Biochemist: The target is a Clostridia HTH cro/C1-type domain-containing protein, or possibly one domain of it: MKNRIAEYRKKAGMSQDQLSKKIGISRPYLSDIERGIKIPGAIIVKKICNILKTNFEALFFTEDVHYSEHILLKTAGRER

The starting nanobody, numbered sequentially along its chain, is: QVQLQESGGGLVQAGGSLRLSCAASGRTSSIFVVGWFRQAPGKEREFVAAIFWKSGVTNYADSVKGRFTISRDNAKNTVYLQMNSLKPEDTAVYYCAAMDDSGIYGTYSYWGQGTQVTVSS

Predicted structure:
């Protein structure tokens, strides 16, 4: 299941080690989640949203559907 | 417990459409994610699409993106998979699966019996 967790983690300036510790899971499990190999359980999803200051739509949104409509309207002059 | 019943499978020509249904019963308020999976003969089961029960957020495998749409009906407790522009490689048994909202690890604990989809050339 594709997601943007790694993107949001990096924007927050966090390593996988730091985020996995805050969540209370192993770093390898976090890596599998970020790569879309494994799906996190409901408890883990809630913790990730709280720690990274975001929501389900931002994290599990495919890169080119609902998210891009809103962004295109806001970034009409976006750059190279 | 959650029980899942698939329906809507069948035989269709390439380029055609089918709509699969997954009716959920039991403790449906505890559902976190409903997913569709498929398994072709001699192949491993693969992810097709998922919908988060409360938020309605959707996620798709690359092989079906733009052709398949997962949705949840206002009649509630039913998830649909609209399959358009079907190809012979979409031929498989399609399974509905559910994950409840109590797990730390993402496990689909509830599975339907499967419905056959056959796409002829």
């Amino acid at each position: 299941m594709k997601n943007r967790i790694a993107e949001y983690r990096k924007k927050a300036g966090m390593s996988q080690d730091q985020l996995s510790k805050k969540i209370g899971i192993s770093r390898p499990y976090l890596s599998d989640i970020e790569r879309g190999i494994k799906i996190p359980g409901a408890i883990i999803v809630k913790k990730i949203c709280n720690i990274l200051k975001t929501n389900f739509e931002a994290l599990f949104f495919t890169e080119d559907v609902h998210y891009s409509e809103h962004i295109l309207l806001k970034t009409a002059g976006r750059e190279r | 417990q959650v029980q899942l019943q698939e329906s809507g499978g069948g035989l269709v020509q390439a380029g055609g459409s089918l709509r699969l249904s997954c009716a959920a019963s039991g403790r449906t308020s505890s559902i976190f994610v409903v997913g569709w999976f498929r398994q072709a003969p001699g192949k491993e089961r693969e992810f097709v699409a998922a919908i988060f029960w409360k938020s309605g957020v959707t996620n798709y495998a690359d092989s079906v993106k733009g052709r398949f749409t997962i949705s949840r009906d206002n009649a509630k407790n039913t998830v649909y998979l609209q399959m358009n522009s079907l190809k012979p490689e979409d031929t498989a048994v399609y399974y509905c699966a559910a994950m409840d909202d109590s797990g730390i690890y993402g496990t689909y604990s509830y599975w339907g019996q499967g419905t056959q989809v056959t796409v002829s050339s």

Where do they meet?

Structural biologist: On a largely hydrophobic surface of helices and loops. The binder's CDR1 reaches target Gly41, Ala42 and Val45, CDR2 covers Met1, Phe56 and Phe60, and CDR3 meets Tyr29 and Ala42 to Ile44. All structures and changes in binding here are predictions, not measurements.

Biochemist: What do Asp101Asn and Gly106Pro do in CDR3?

Structural biologist: The candidate ranks worse, with no reliable pose. Binder Asp101 only grazes target Ala42, while Gly106's backbone hydrogen-bonds to target Tyr29. Proline might disturb that backbone, but the mutations can't be separated.

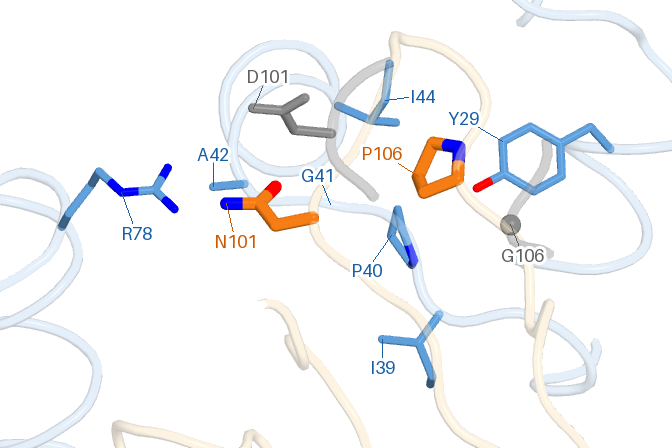
Gly106Pro and Asp101Asn near target Tyr29 and Ala42, with old side chains gray, new ones orange and target residues blue. These views use one predicted model apiece and draw its polar contacts as dashes; the description keeps to bonds found in a majority of the models.

Biochemist: And Ser55Trp in CDR2 with Gly106Asp?

Structural biologist: That ranks better and becomes the current lead. Serine touches target Phe56, whereas tryptophan also reaches Glu57 and Phe61, perhaps burying more surface. Binder Asp106 merely brushes target Tyr29, Ile39 and Gly41. The pose shifts too, so credit is uncertain.

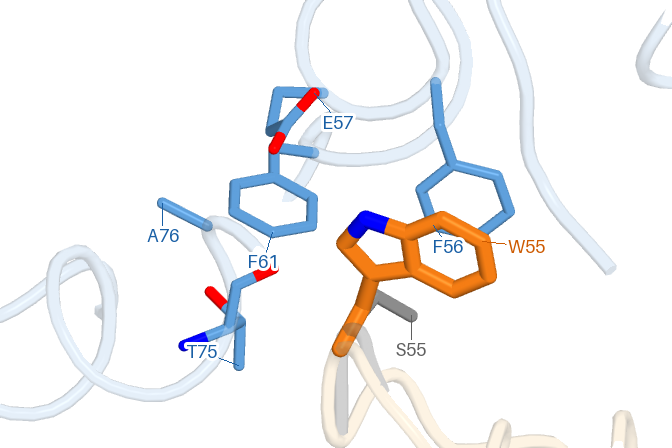
Ser55Trp beside target Phe56, Glu57 and Phe61, with the old binder laid onto the new pose.

Biochemist: What about Phe32Leu in CDR1 with Tyr108Phe in CDR3?

Structural biologist: They are predicted to be very harmful, and the pose becomes uncertain. Binder Phe32 rests against target Gly41, Ala42 and Val45, a patch leucine may underfill. Tyr108, which loses its hydroxyl, only skims target Ile39.

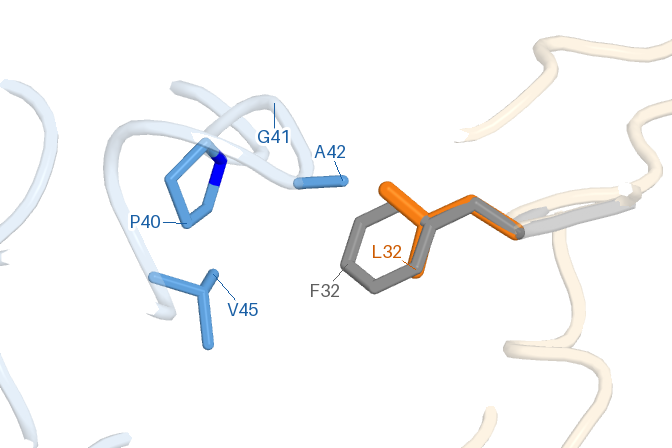
Phe32Leu, overlaid on the earlier pose, near target Gly41, Ala42 and Val45.

Biochemist: How do Trp55Phe and, in CDR3, Ser102Asp fare?

Structural biologist: Far worse in the ranking, without a dependable pose. The ring facing target Phe56, Glu57 and Phe61 shrinks, and a charge arrives near hydrophobic target Ile43. Either could be responsible.

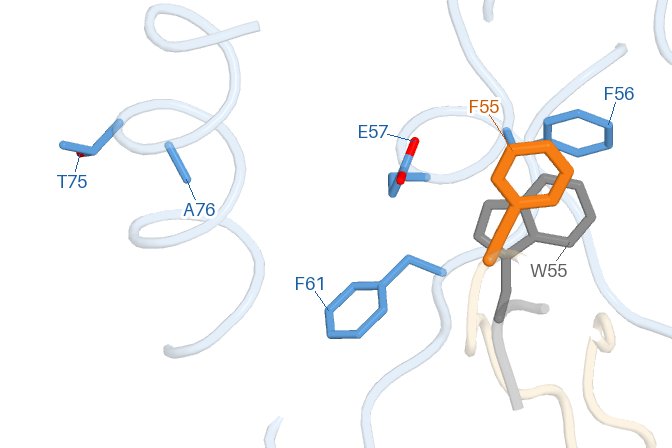
Trp55Phe beside target Phe56, Glu57 and Phe61.

Biochemist: Take Ser29Ile in CDR1 and Val57Ala in CDR2.

Structural biologist: That pair is expected to hurt. Binder position 29 makes no lasting contact either way. Val57 touches target Met1, Phe56 and Phe61, but alanine keeps only Phe61, so lost packing is a plausible cause.

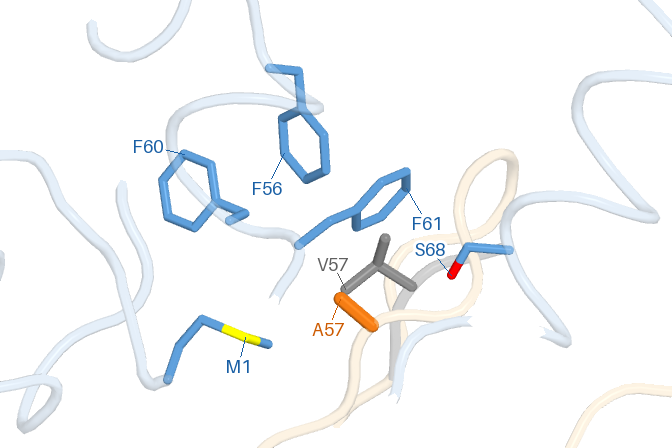
Val57Ala near target Met1, Phe56 and Phe61.

Biochemist: And Val57Ile with Asp100Thr in CDR3?

Structural biologist: The result is computed to be unfavorable, with no trustworthy pose. Isoleucine might crowd valine's hydrophobic niche. Binder Asp100 hardly touches target Ala42, though it could matter to the loop's shape.

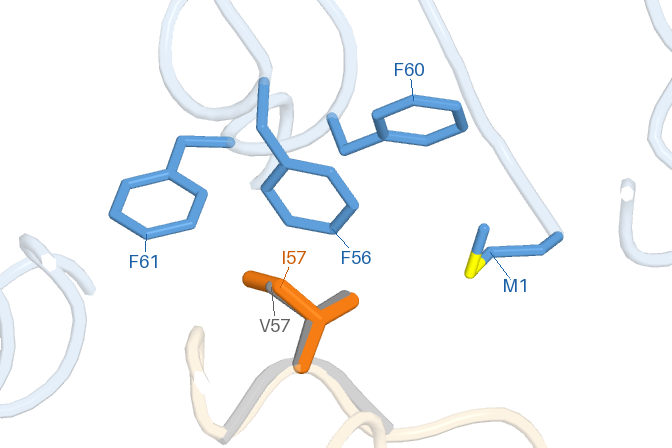
Val57Ile, overlaid on the earlier pose, near target Met1, Phe56 and Phe61.

Biochemist: What does Ile31Asp do in CDR1?

Structural biologist: It is predicted to be strongly deleterious, leaving the pose unresolved. Binder Ile31 has no persistent target contact, so the contacts don't explain this.

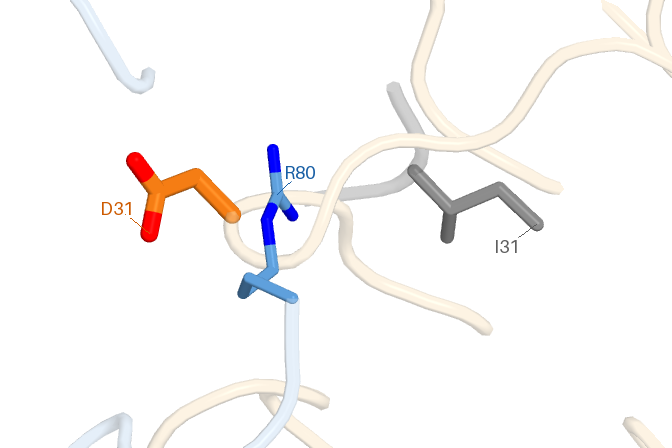
Ile31Asp, overlaid on the earlier pose, with target Arg80.

Biochemist: Suppose Lys54Leu accompanies Trp55Phe in CDR2?

Structural biologist: The candidate ranks far worse and has no reliable pose. Binder Lys54 lacks a stable contact here, while Trp55 lies against target Phe56, Glu57 and Phe61. Both candidates carrying Phe55 rank poorly, which casts suspicion on it without isolating it.

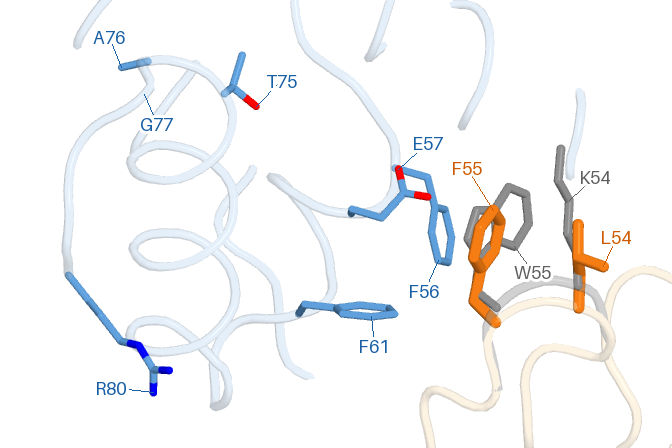
Trp55Phe and Lys54Leu near target Phe56, Glu57 and Phe61.

Biochemist: How about Phe52Tyr in CDR2 with Asp106Pro?

Structural biologist: They are expected to hurt badly, and no clear pose emerges. Binder Phe52 sits among target Met1, Ile39 and Phe56, where a hydroxyl could be costly to bury. Proline may also distort CDR3 near target Tyr29.

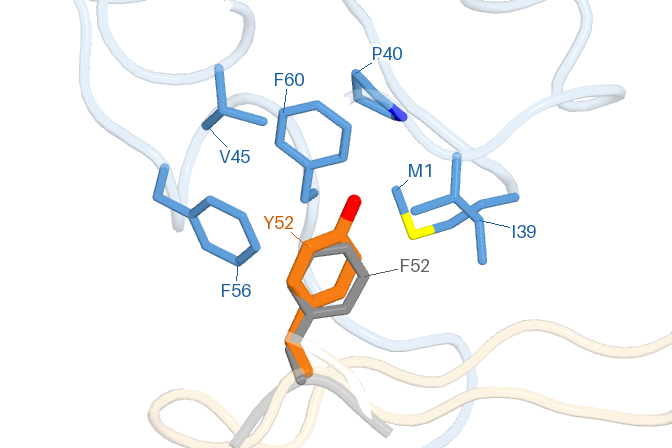
Phe52Tyr among target Met1, Ile39 and Phe56.

Biochemist: And Phe32Trp?

Structural biologist: It ranks far better and becomes the current lead. Tryptophan keeps phenylalanine's contacts with target Gly41, Ala42 and Val45, reaches Phe56 and hydrogen-bonds to the backbone of Pro40. The indole probably suits this patch by combining a broad face with an NH donor. Elsewhere, binder Asn59 and Asp106 gain hydrogen bonds to target Met1 and Tyr29, respectively.

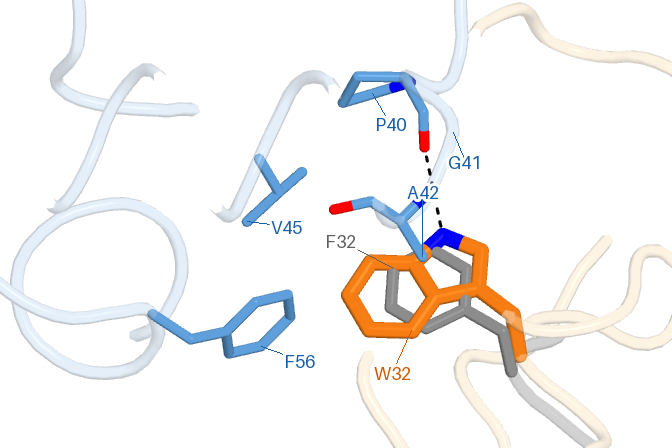
Phe32Trp beside target Pro40, Gly41, Ala42, Val45 and Phe56.

Biochemist: What happens with Ser102Gly?

Structural biologist: It is predicted to be neutral, so the current lead stays. Both residues only graze target Ile43, and binder Asp106 loses a hydrogen bond to target Tyr29 at no evident cost.

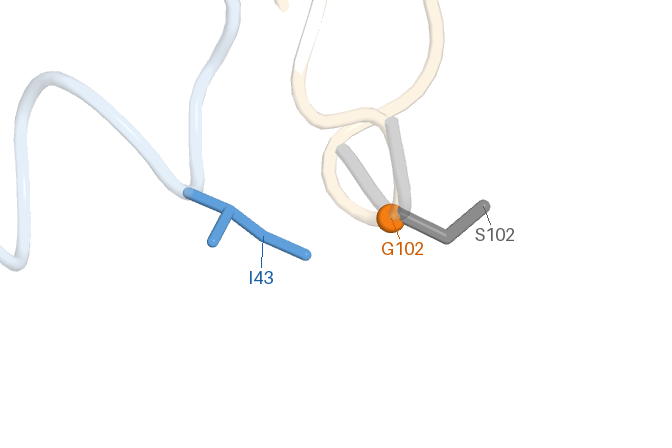
Ser102Gly beside target Ile43.

Biochemist: What about Gly103Thr and Ile104Tyr in CDR3?

Structural biologist: The pair is computed to be favorable and is carried forward. Thr103 keeps glycine's backbone hydrogen bond to target Ile43, adds one to Ala42 and touches Gly41. Tyr104 retains isoleucine's packing against target Ile43 and Ile44, reaches Ile25, and hydrogen-bonds to Lys47 and the Ile23 backbone. Binder Tyr104 and Tyr105 also gain backbone bonds to target Gly41. A ring with a polar tip seems suited to this hydrophobic patch and its polar rim, though neither mutation is isolated.

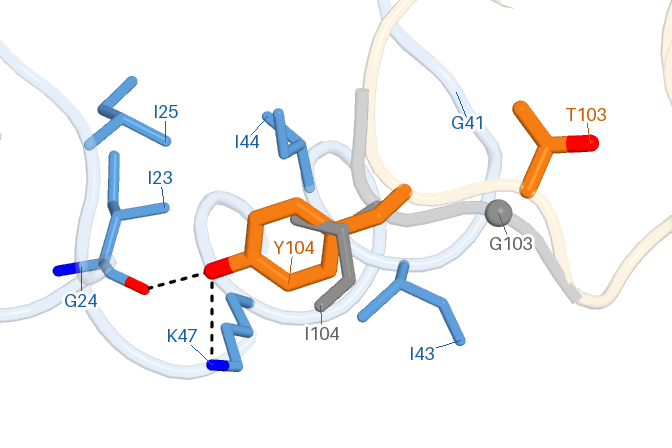
Ile104Tyr and Gly103Thr near target Ile23, Ile25, Gly41, Ile43, Ile44 and Lys47.

Biochemist: And Trp55Ile with Tyr105Val in CDR3?

Structural biologist: They are predicted to be very harmful. Isoleucine keeps target Phe56 and Phe61 but loses the hydrogen bond tryptophan now makes to Glu57. Valine keeps target Tyr29 but gives up Ile25, Ile44 and the Gly41 backbone bond, which binder Tyr104 also loses. That suggests a loosened CDR3, although both mutations may contribute.

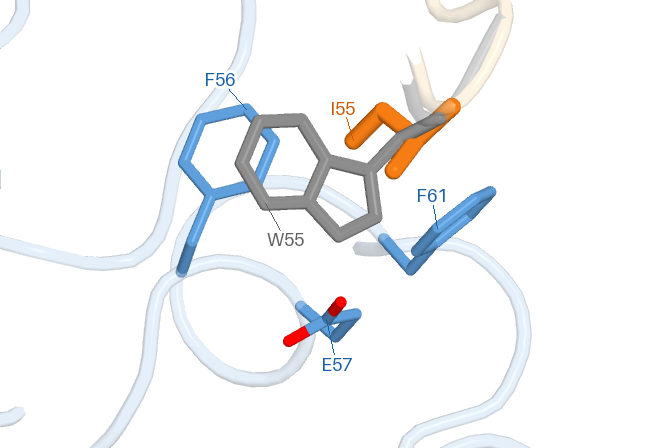
Trp55Ile beside target Phe56, Glu57 and Phe61.

Biochemist: How does Trp55Gly do with Asn59Tyr in CDR2?

Structural biologist: It ranks better, giving a new current lead. Glycine loses the bond to target Glu57 and scarcely touches Phe56 and Phe61, so a large side chain isn't essential there. Tyr59 gives up asparagine's contacts with target Met1 and lies against Gly36 and Ile39. Binder Phe52 gains target Phe60, and Lys54 gains Phe56. Glycine may let the loop resettle while tyrosine supplies packing.

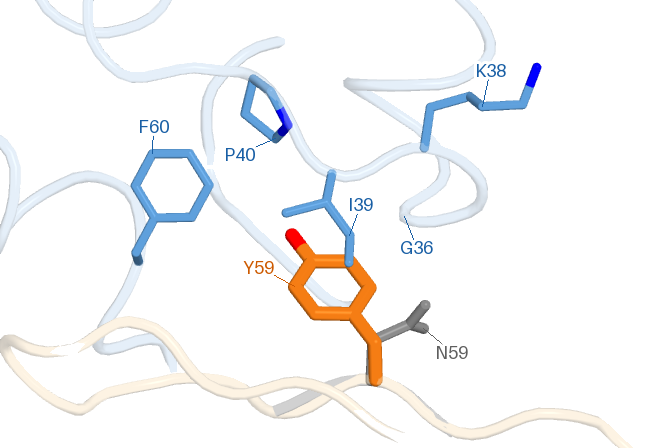
Asn59Tyr near target Gly36 and Ile39, with the old binder laid onto the new pose.

Biochemist: What does Tyr59Asp do?

Structural biologist: It is predicted to be strongly deleterious. Aspartate abandons target Gly36 and Ile39 for Met1, and binder Thr58 loses its backbone hydrogen bond to target Lys2. A short, charged side chain probably can't replace the ring on that nonpolar surface.

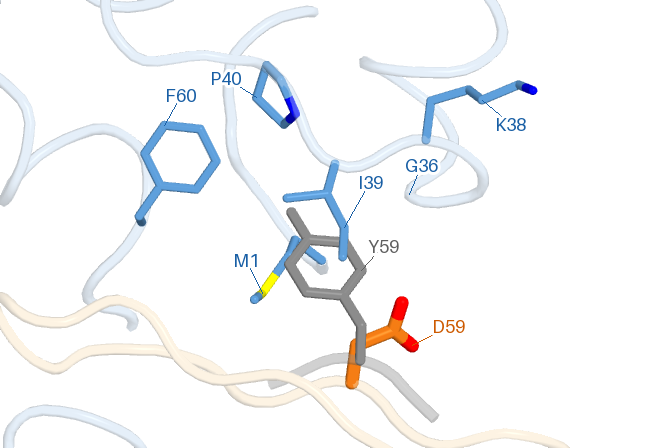
Tyr59Asp near target Met1, Gly36 and Ile39.

Biochemist: And Tyr59Trp with Thr103Tyr?

Structural biologist: That ranks worse. Trp59 keeps target Ile39, adds Pro40 and hydrogen-bonds to the Gly36 backbone, while Tyr103 preserves the backbone bonds to Ala42 and Ile43. However, binder Phe52 loses target Ile39, and Tyr105 its bond to Gly41. The extra bulk may displace these neighbors.

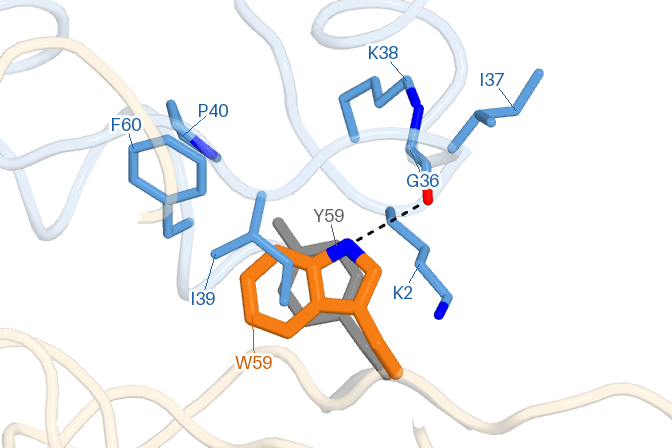
Tyr59Trp beside target Gly36, Ile39 and Pro40.

Biochemist: Which design comes out best overall?

Structural biologist: The one carrying Phe32Trp, Ser55Gly, Asn59Tyr, Gly103Thr, Ile104Tyr and Gly106Asp. It ranks far better than the start, with a confidently predicted interface: QVQLQESGGGLVQAGGSLRLSCAASGRTSSIWVVGWFRQAPGKEREFVAAIFWKGGVTYYADSVKGRFTISRDNAKNTVYLQMNSLKPEDTAVYYCAAMDDSTYYDTYSYWGQGTQVTVSS

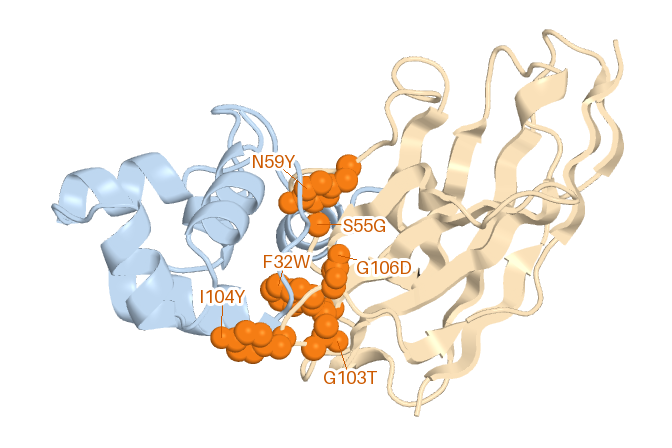
The final complex, with the target pale blue, the binder pale orange and side chains that differ from the start as orange spheres.

Biochemist: So what does this target want from a binder?

Structural biologist: The predictions favor aromatic packing secured by hydrogen bonds to the target's backbone. The clearest cases are tryptophan at binder position 32, against target Pro40 to Ala42, and tyrosine at 59, against Ile39. Binder Tyr104 and Tyr105 cover the isoleucines around target Ile44, while the backbone of 103 to 105 bonds to target Gly41 to Ile43. Hydrophobic Phe52 and Val57 meet target Phe60, Lys54 forms a salt bridge with target Glu57, and position 55 can be glycine.

The predictions disfavor aspartate at binder positions 31 and 59. On weaker evidence from paired mutations, they also argue against proline at 106, phenylalanine at 55, smaller side chains at 32, 57 and 105, and added bulk at 59 and 103 together.